Client: The target is a DUF4367 domain-containing protein from Bacillota: MGTYVEKPSLKVDWEQYADHATNDSMVKRGINQEMVDSYVANGKALSQGNGKYAFVSRDGVAVVTSNGKLVTTWSSANFDANMLEIVDKLFGKGK

The starting minibinder is: MSEEELKEKLRKAMETGDPEALLEVFGEFMAMADSEVDDDGDIDAYAKKADKAFEMFQKALKELK

This is the structural model for those sequences.
């Protein structure tokens, strides 16, 4: 699907956060829980189907299930120049 | 949806320069990963496919630029 949706009242449930692959990705990419929470809070929500959402913000992306489990995340440091241009245009540079 | 169909949508979105259209195509690339993992218990497999889909989107942007 990958279609814009009304932003759900969804937060990552850090009590459920025990997924080794997701935790390793956060450490490798230099991302902490506050950063992920900001991506979800500030990001545009894109439905991934089957109750999963991608939240895309200027500072990063978080993929989260409808029951609050973090799947994967990237920060803007992981964006190439083309991806940075897209998010800068969407959110306004410096905003 | 096939990778080729997604690339064509991306090319059209790039012609408009509309960042909302471009992000929608990004979401469609990411949704392709979800359609390849049909179970709610295999988050590690989905994460790997989502990582690949993100890379594919960025590569397609470079190819079509």
């Amino acid at each position: 699907m990958g279609t814009y949706v009304e932003k759900p009242s969804l937060k990552v449930d850090w009590e459920q956060y025990a997924d080794h692959a997701t935790n390793d990705s956060m450490v490798k990419r230099g991302i902490n829980q506050e950063m992920v929470d900001s991506y979800v809070a500030n990001g545009k929500a894109l439905s991934q189907g089957n109750g999963k959402y991608a939240f895309v913000s200027r500072d990063g992306v978080a993929v989260v299930t409808s029951n609050g489990k973090l799947v994967t995340t990237w920060s803007s440091a992981n964006f190439d120049a083309n991806m940075l241009e897209i998010v800068d245009k969407l959110f306004g540079k410096g905003k | 949806m096939s990778e080729e169909e997604l690339k064509e949508k991306l090319r059209k979105a790039m012609e408009t320069g509309d960042p909302e259209a471009l992000l929608e195509v990004f979401g469609e690339f990411m949704a392709m990963a979800d359609s390849e993992v049909d179970d709610d218990g295999d988050i590690d497999a989905y994460a790997k496919k989502a990582d690949k889909a993100f890379e594919m989107f960025q590569k397609a942007l470079k190819e079509l630029k």

How does it sit?

Consultant: Every structure and outcome here is a computed prediction, with no binding measured. The binder uses its second and third helices. On the second, L23 and F26 lie against target V56 and nearby hydrophobic residues, while D34 pairs with target K52. On the third, D51 pairs with target R29, and F54 rests on target W74 and F79. Each mutant is compared with the best design so far, the parent sequence.

Client: Would the A50Y mutant bind better or worse than the starting design?

Consultant: Better, by prediction, so A50Y enters the parent sequence. The alanine, on the third helix, only grazes target T72 and W74. Tyrosine reaches target Q48, V63 and T72 and hydrogen-bonds to Q48, apparently filling unused space, although binder Y46 gives up some packing.

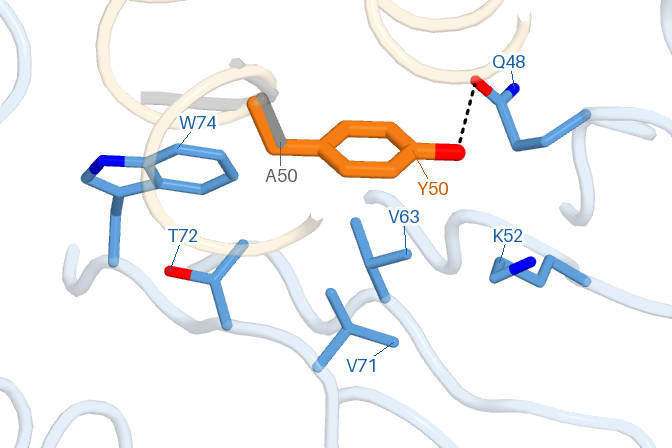
A50Y near target Q48, V63 and T72, with the old side chain gray, the new one orange and target residues blue. The close-ups each come from a single predicted structure, whose polar contacts are dashed; the discussion ignores those that don't recur across predictions.

Client: Is binding gained or reduced with L23I?

Consultant: Gained, in the model, and L23I is kept. This second-helix position still touches target Y4, V56 and L90, and adds M83 and I86. Isoleucine branches closer to the backbone, a shape that seems to suit this hydrophobic patch.

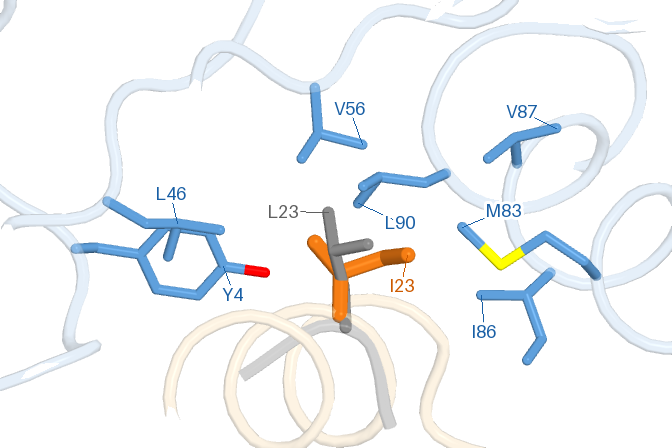
L23I among target Y4, V56, M83, I86 and L90.

Client: Does F26Y make this a better or a worse binder?

Consultant: A worse one, as predicted. Phenylalanine on the second helix contacts target V56, V61 and M83, whereas tyrosine retains only M83. Its hydroxyl is probably hard to accommodate among these nonpolar side chains. F26 stays.

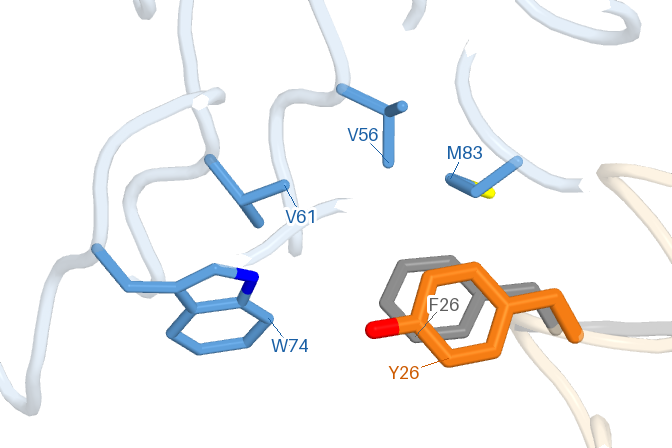
F26Y beside target V56, V61 and M83.

Client: Does G27D damage the interface?

Consultant: Yes, predicted binding suffers badly. The glycine's backbone, in the second helix, hydrogen-bonds to target Q48. Aspartate also bonds to Q48 and touches target T3 and L46, but binder E20 loses its backbone bond to target Y4. A charged side chain at such a close approach may shift the helix.

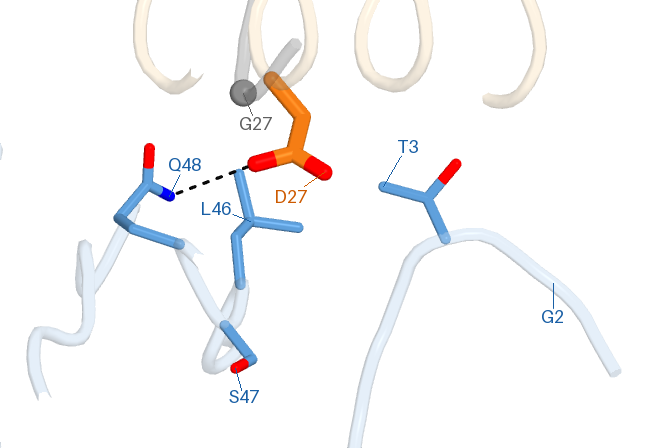
G27D near target T3, L46 and Q48.

Client: If we introduce D34E, should we expect improvement?

Consultant: No, expect no meaningful change, so D34 stays. Both acids form a salt bridge with target K52. Glutamate trades a hydrogen bond to the target's G49 backbone for one to N50, while binder D40 and Y46 lose theirs to N50. The exchanges seem to cancel.

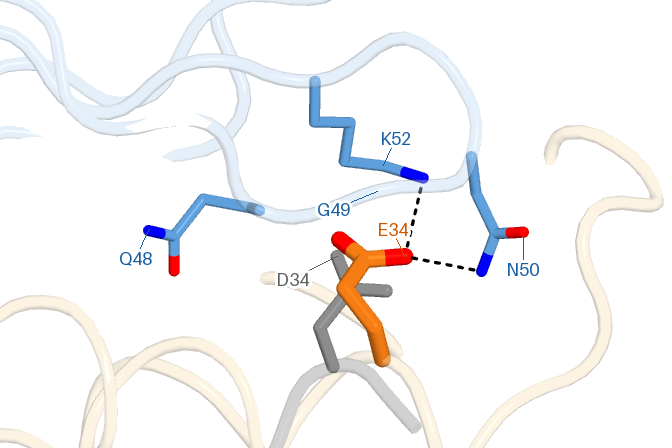
D34E beside target G49, N50 and K52.

Client: Would I23W bind better or worse than the parent sequence?

Consultant: Worse, the model says. Tryptophan keeps isoleucine's partners and adds target V87, but binder P19 comes away from target I86 and L90, and binder E20 loses its backbone bond to target Y4. The bulky ring probably displaces its neighbours.

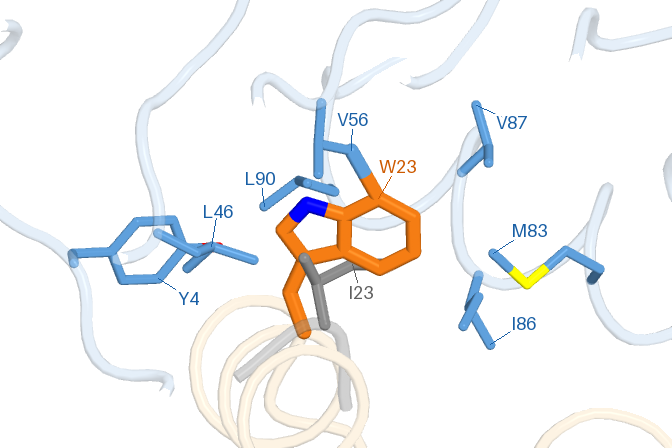
I23W among target Y4, I86, V87 and L90.

Client: Is binding gained or reduced with D40Y+D51E?

Consultant: Reduced, by prediction. At binder loop position 40, a hydrogen bond to target N50 gives way to packing against target K69. Binder position 51 loses its salt bridge to target R29 and its hydrogen bond to T72. Those polar losses may explain the decline, but this pair cannot apportion it.

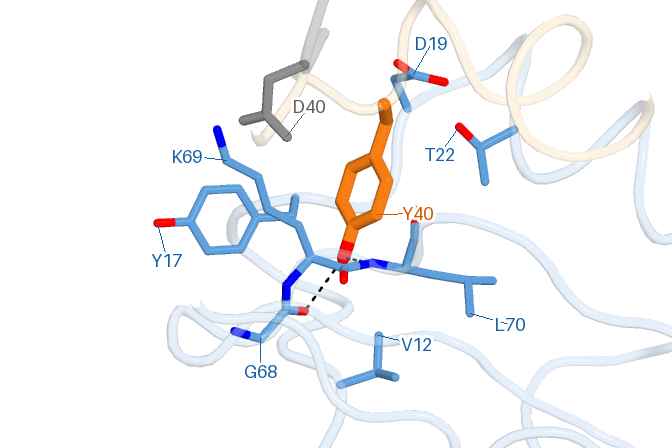
D40Y near target K69 and L70, with the old binder laid onto the new pose.

Client: Does L22Q+Y46H make a better or a worse binder?

Consultant: Neither; modelled binding stays comparable, and the pair is set aside. Glutamine on the second helix touches target I86 as leucine does. Histidine on the third keeps tyrosine's packing and hydrogen bond with target K52, though not the bond to N50. Enough of each role seems to survive.

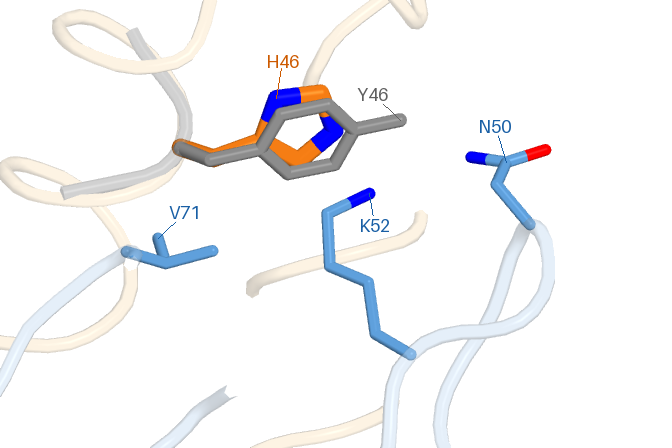
Y46H near target N50, K52 and V71.

Client: Would F57M harm the interface?

Consultant: Yes, binding is expected to suffer. Phenylalanine on the third helix leans on target M83, while methionine finds no lasting partner. Binder I23 also loses target M83, and binder F26 loses target V61, so the rigid ring may brace the surrounding hydrophobic cluster.

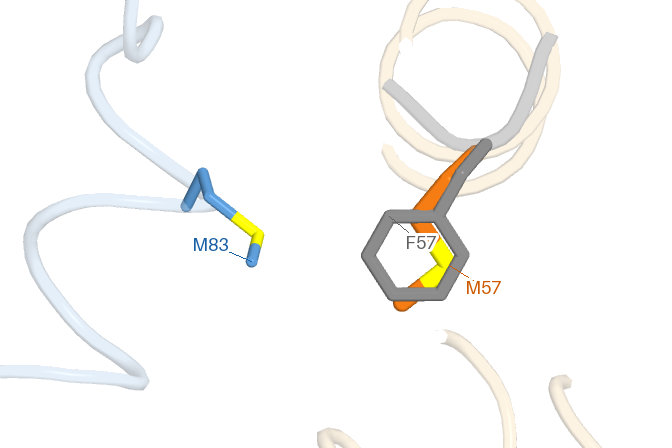
F57M beside target M83.

Client: Should we expect A47V+Y50Q to improve the binder?

Consultant: No, expect a decline. Valine on the third helix touches target V71 just as alanine does. Glutamine keeps the hydrogen bond to target Q48 but lacks tyrosine's packing on Q48, V63, V71 and T72. Losing the ring is a plausible cause, though valine could contribute.

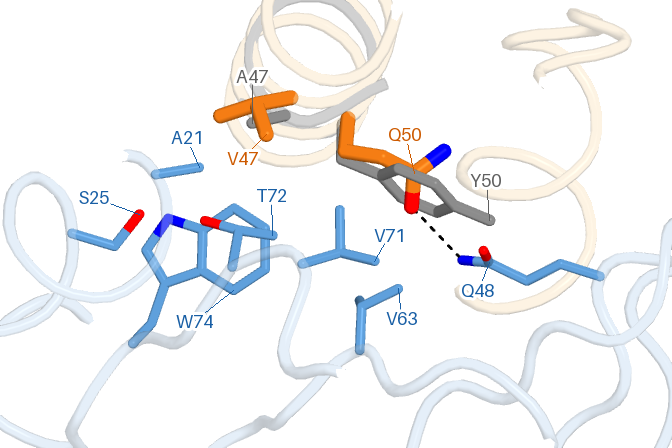
A47V+Y50Q near target Q48, V63, V71 and T72.

Client: Would the G27N mutant bind better or worse?

Consultant: Worse than the parent sequence, by prediction. Asparagine hydrogen-bonds to target Q48 and the S47 backbone, yet binder I23 loses target Y4 and binder P19 loses target I86. Since a neutral side chain also hurts, crowding looks likely, with aspartate's charge perhaps adding a further cost.

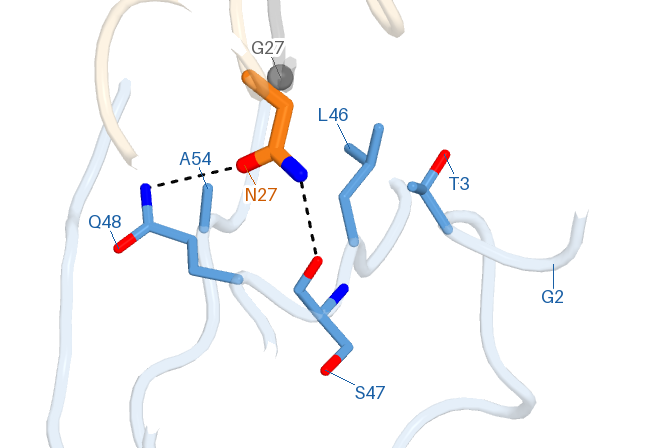
G27N beside target L46, S47 and Q48.

Client: Is binding gained or reduced with D51E alone?

Consultant: Reduced, in the model. Here glutamate keeps the links to target R29 and T72 and adds W74, so its own contacts don't explain the result. Binder F26 loses target M83 and binder D34 loses target G49, hinting that the extra length disturbs the fit elsewhere.

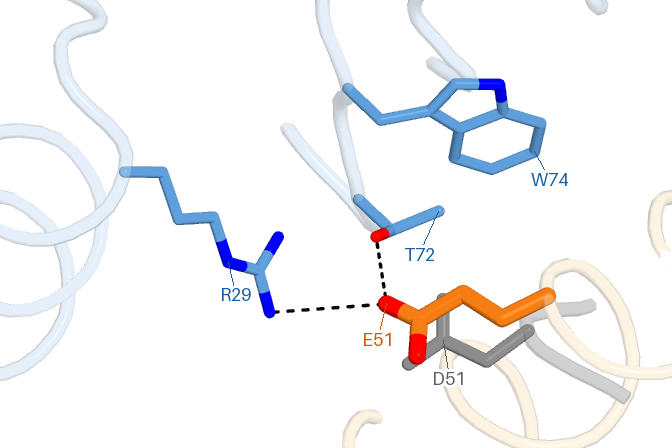
D51E near target R29, T72 and W74.

Client: Does E28A give us a better or a worse binder?

Consultant: Neither; predicted binding is comparable, and E28 stays. The glutamate, on the second helix, touches target G2, while alanine only brushes M1 and G2. This contact with the start of the target chain appears to matter little.

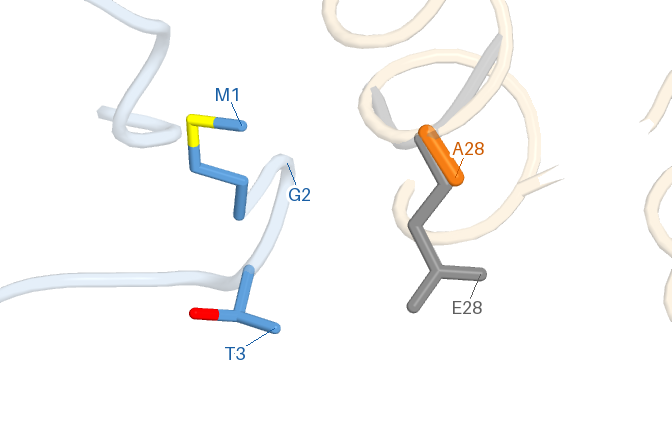
E28A beside target M1, G2 and T3.

Client: Can you tell me whether F54D damages the interface?

Consultant: Yes, computed binding suffers severely. Phenylalanine lies against target W74, N78 and F79. The mutant cannot be placed reliably, so its contacts are unknown. Presumably a small charged group is a poor substitute for a ring on this largely aromatic surface.

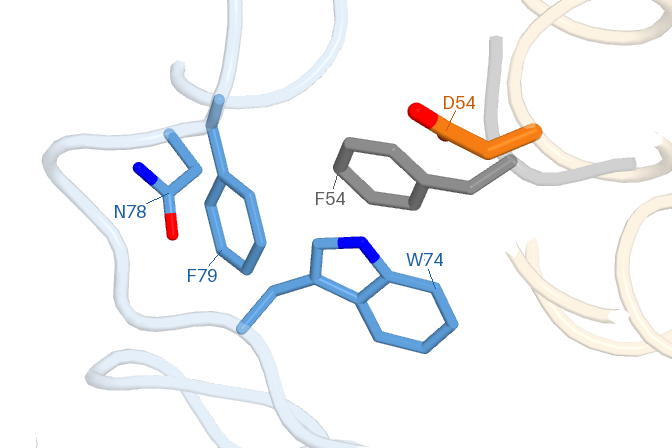
F54D near target W74, N78 and F79, with the mutant laid onto the earlier design's pose.

Client: If we introduce G17D+L22Q, should the binder improve?

Consultant: Yes, a large improvement is expected, and both mutations join the parent sequence. Glycine in the binder's loop has no stable target contact, whereas aspartate forms a salt bridge with target K89. Glutamine retains target I86, and binder E20 and L61 gain target L90 and M83, respectively. The new charge pair is a plausible explanation, but neither mutation appears alone, so the credit belongs to both together.

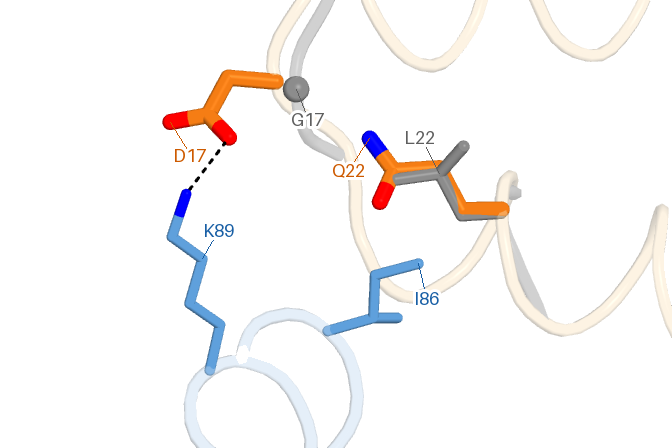
G17D+L22Q beside target I86 and K89.

Client: Would Y50L bind better or worse than this parent sequence?

Consultant: Far worse, by prediction. Leucine still touches target V63, V71 and T72 but loses Q48, hydrogen bond included, and binder D34 loses its salt bridge to target K52. Together with the mutant carrying glutamine here, this suggests the site wants both packing and a polar tip, which tyrosine supplies.

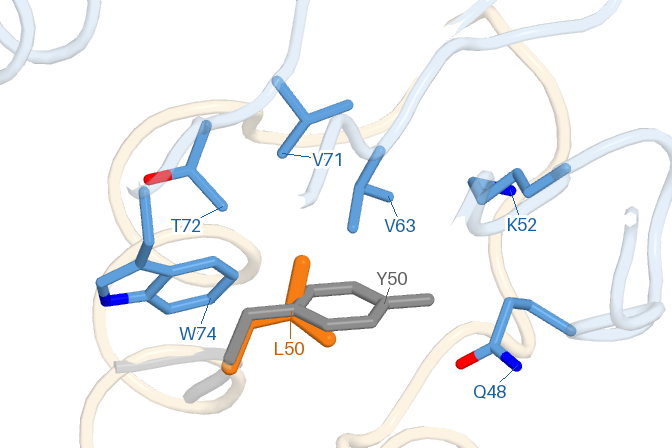
Y50L among target Q48, V63, V71 and T72.

Client: Is binding gained or reduced with M30Q?

Consultant: Sharply reduced, in the model. Methionine on the second helix sits against target A54, while glutamine only skims Q48, V63 and W74. Binder E24 and G27 also lose their hydrogen bonds to target Y4 and Q48, respectively. An amide probably pays to shed water here without finding a partner.

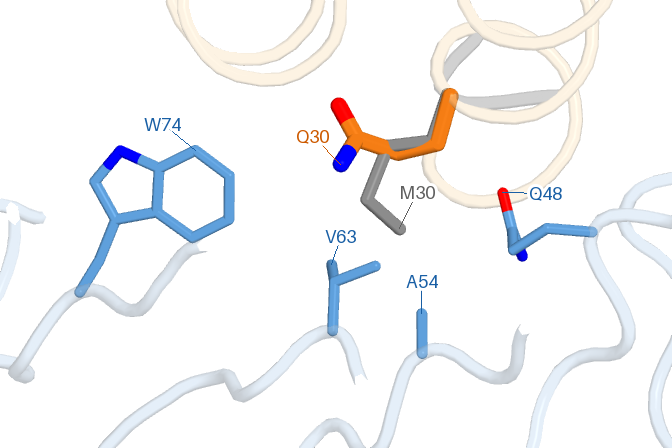
M30Q near target Q48, A54, V63 and W74.

Client: Which design comes out best overall?

Consultant: The one carrying G17D+L22Q+L23I+A50Y, predicted to bind far better than the start, with a confidently modelled interface: MSEEELKEKLRKAMETDDPEAQIEVFGEFMAMADSEVDDDGDIDAYAKKYDKAFEMFQKALKELK

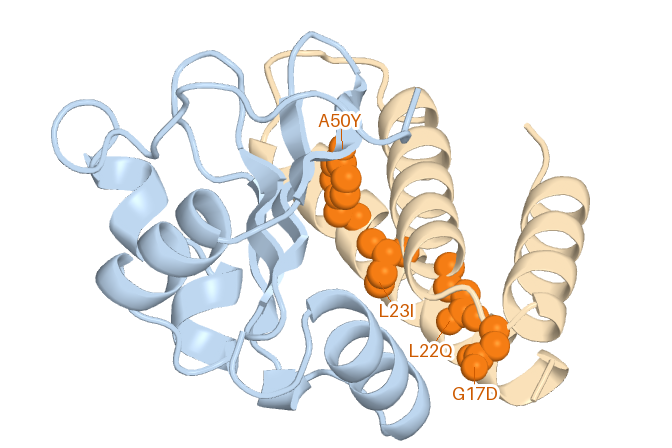
The final complex, with the target pale blue, the binder pale orange and the side chains of G17D+L22Q+L23I+A50Y as orange spheres.

Client: So what does this target want from a binder?

Consultant: The predictions favor a closely fitted hydrophobic centre. That means binder I23, F26 and F57 on the patch around target M83, binder M30 against target A54, and binder F54 against target W74 and F79. At binder position 50 they favor tyrosine, which covers target V63, V71 and T72 while hydrogen-bonding to Q48, and at 27 they favor glycine.

Around that centre, they favor acids facing the target's basic residues: binder D17, introduced alongside Q22, opposite target K89; either acid at binder 34 opposite target K52; and the shorter aspartate at binder 51 opposite target K28 and R29. Binder positions 22, 28 and 46 appear more tolerant. The predictions argue against a very bulky residue at 23, added side chains at 27, more polar replacements at 26, 30 or 54, and giving up the rings at 50 or 57.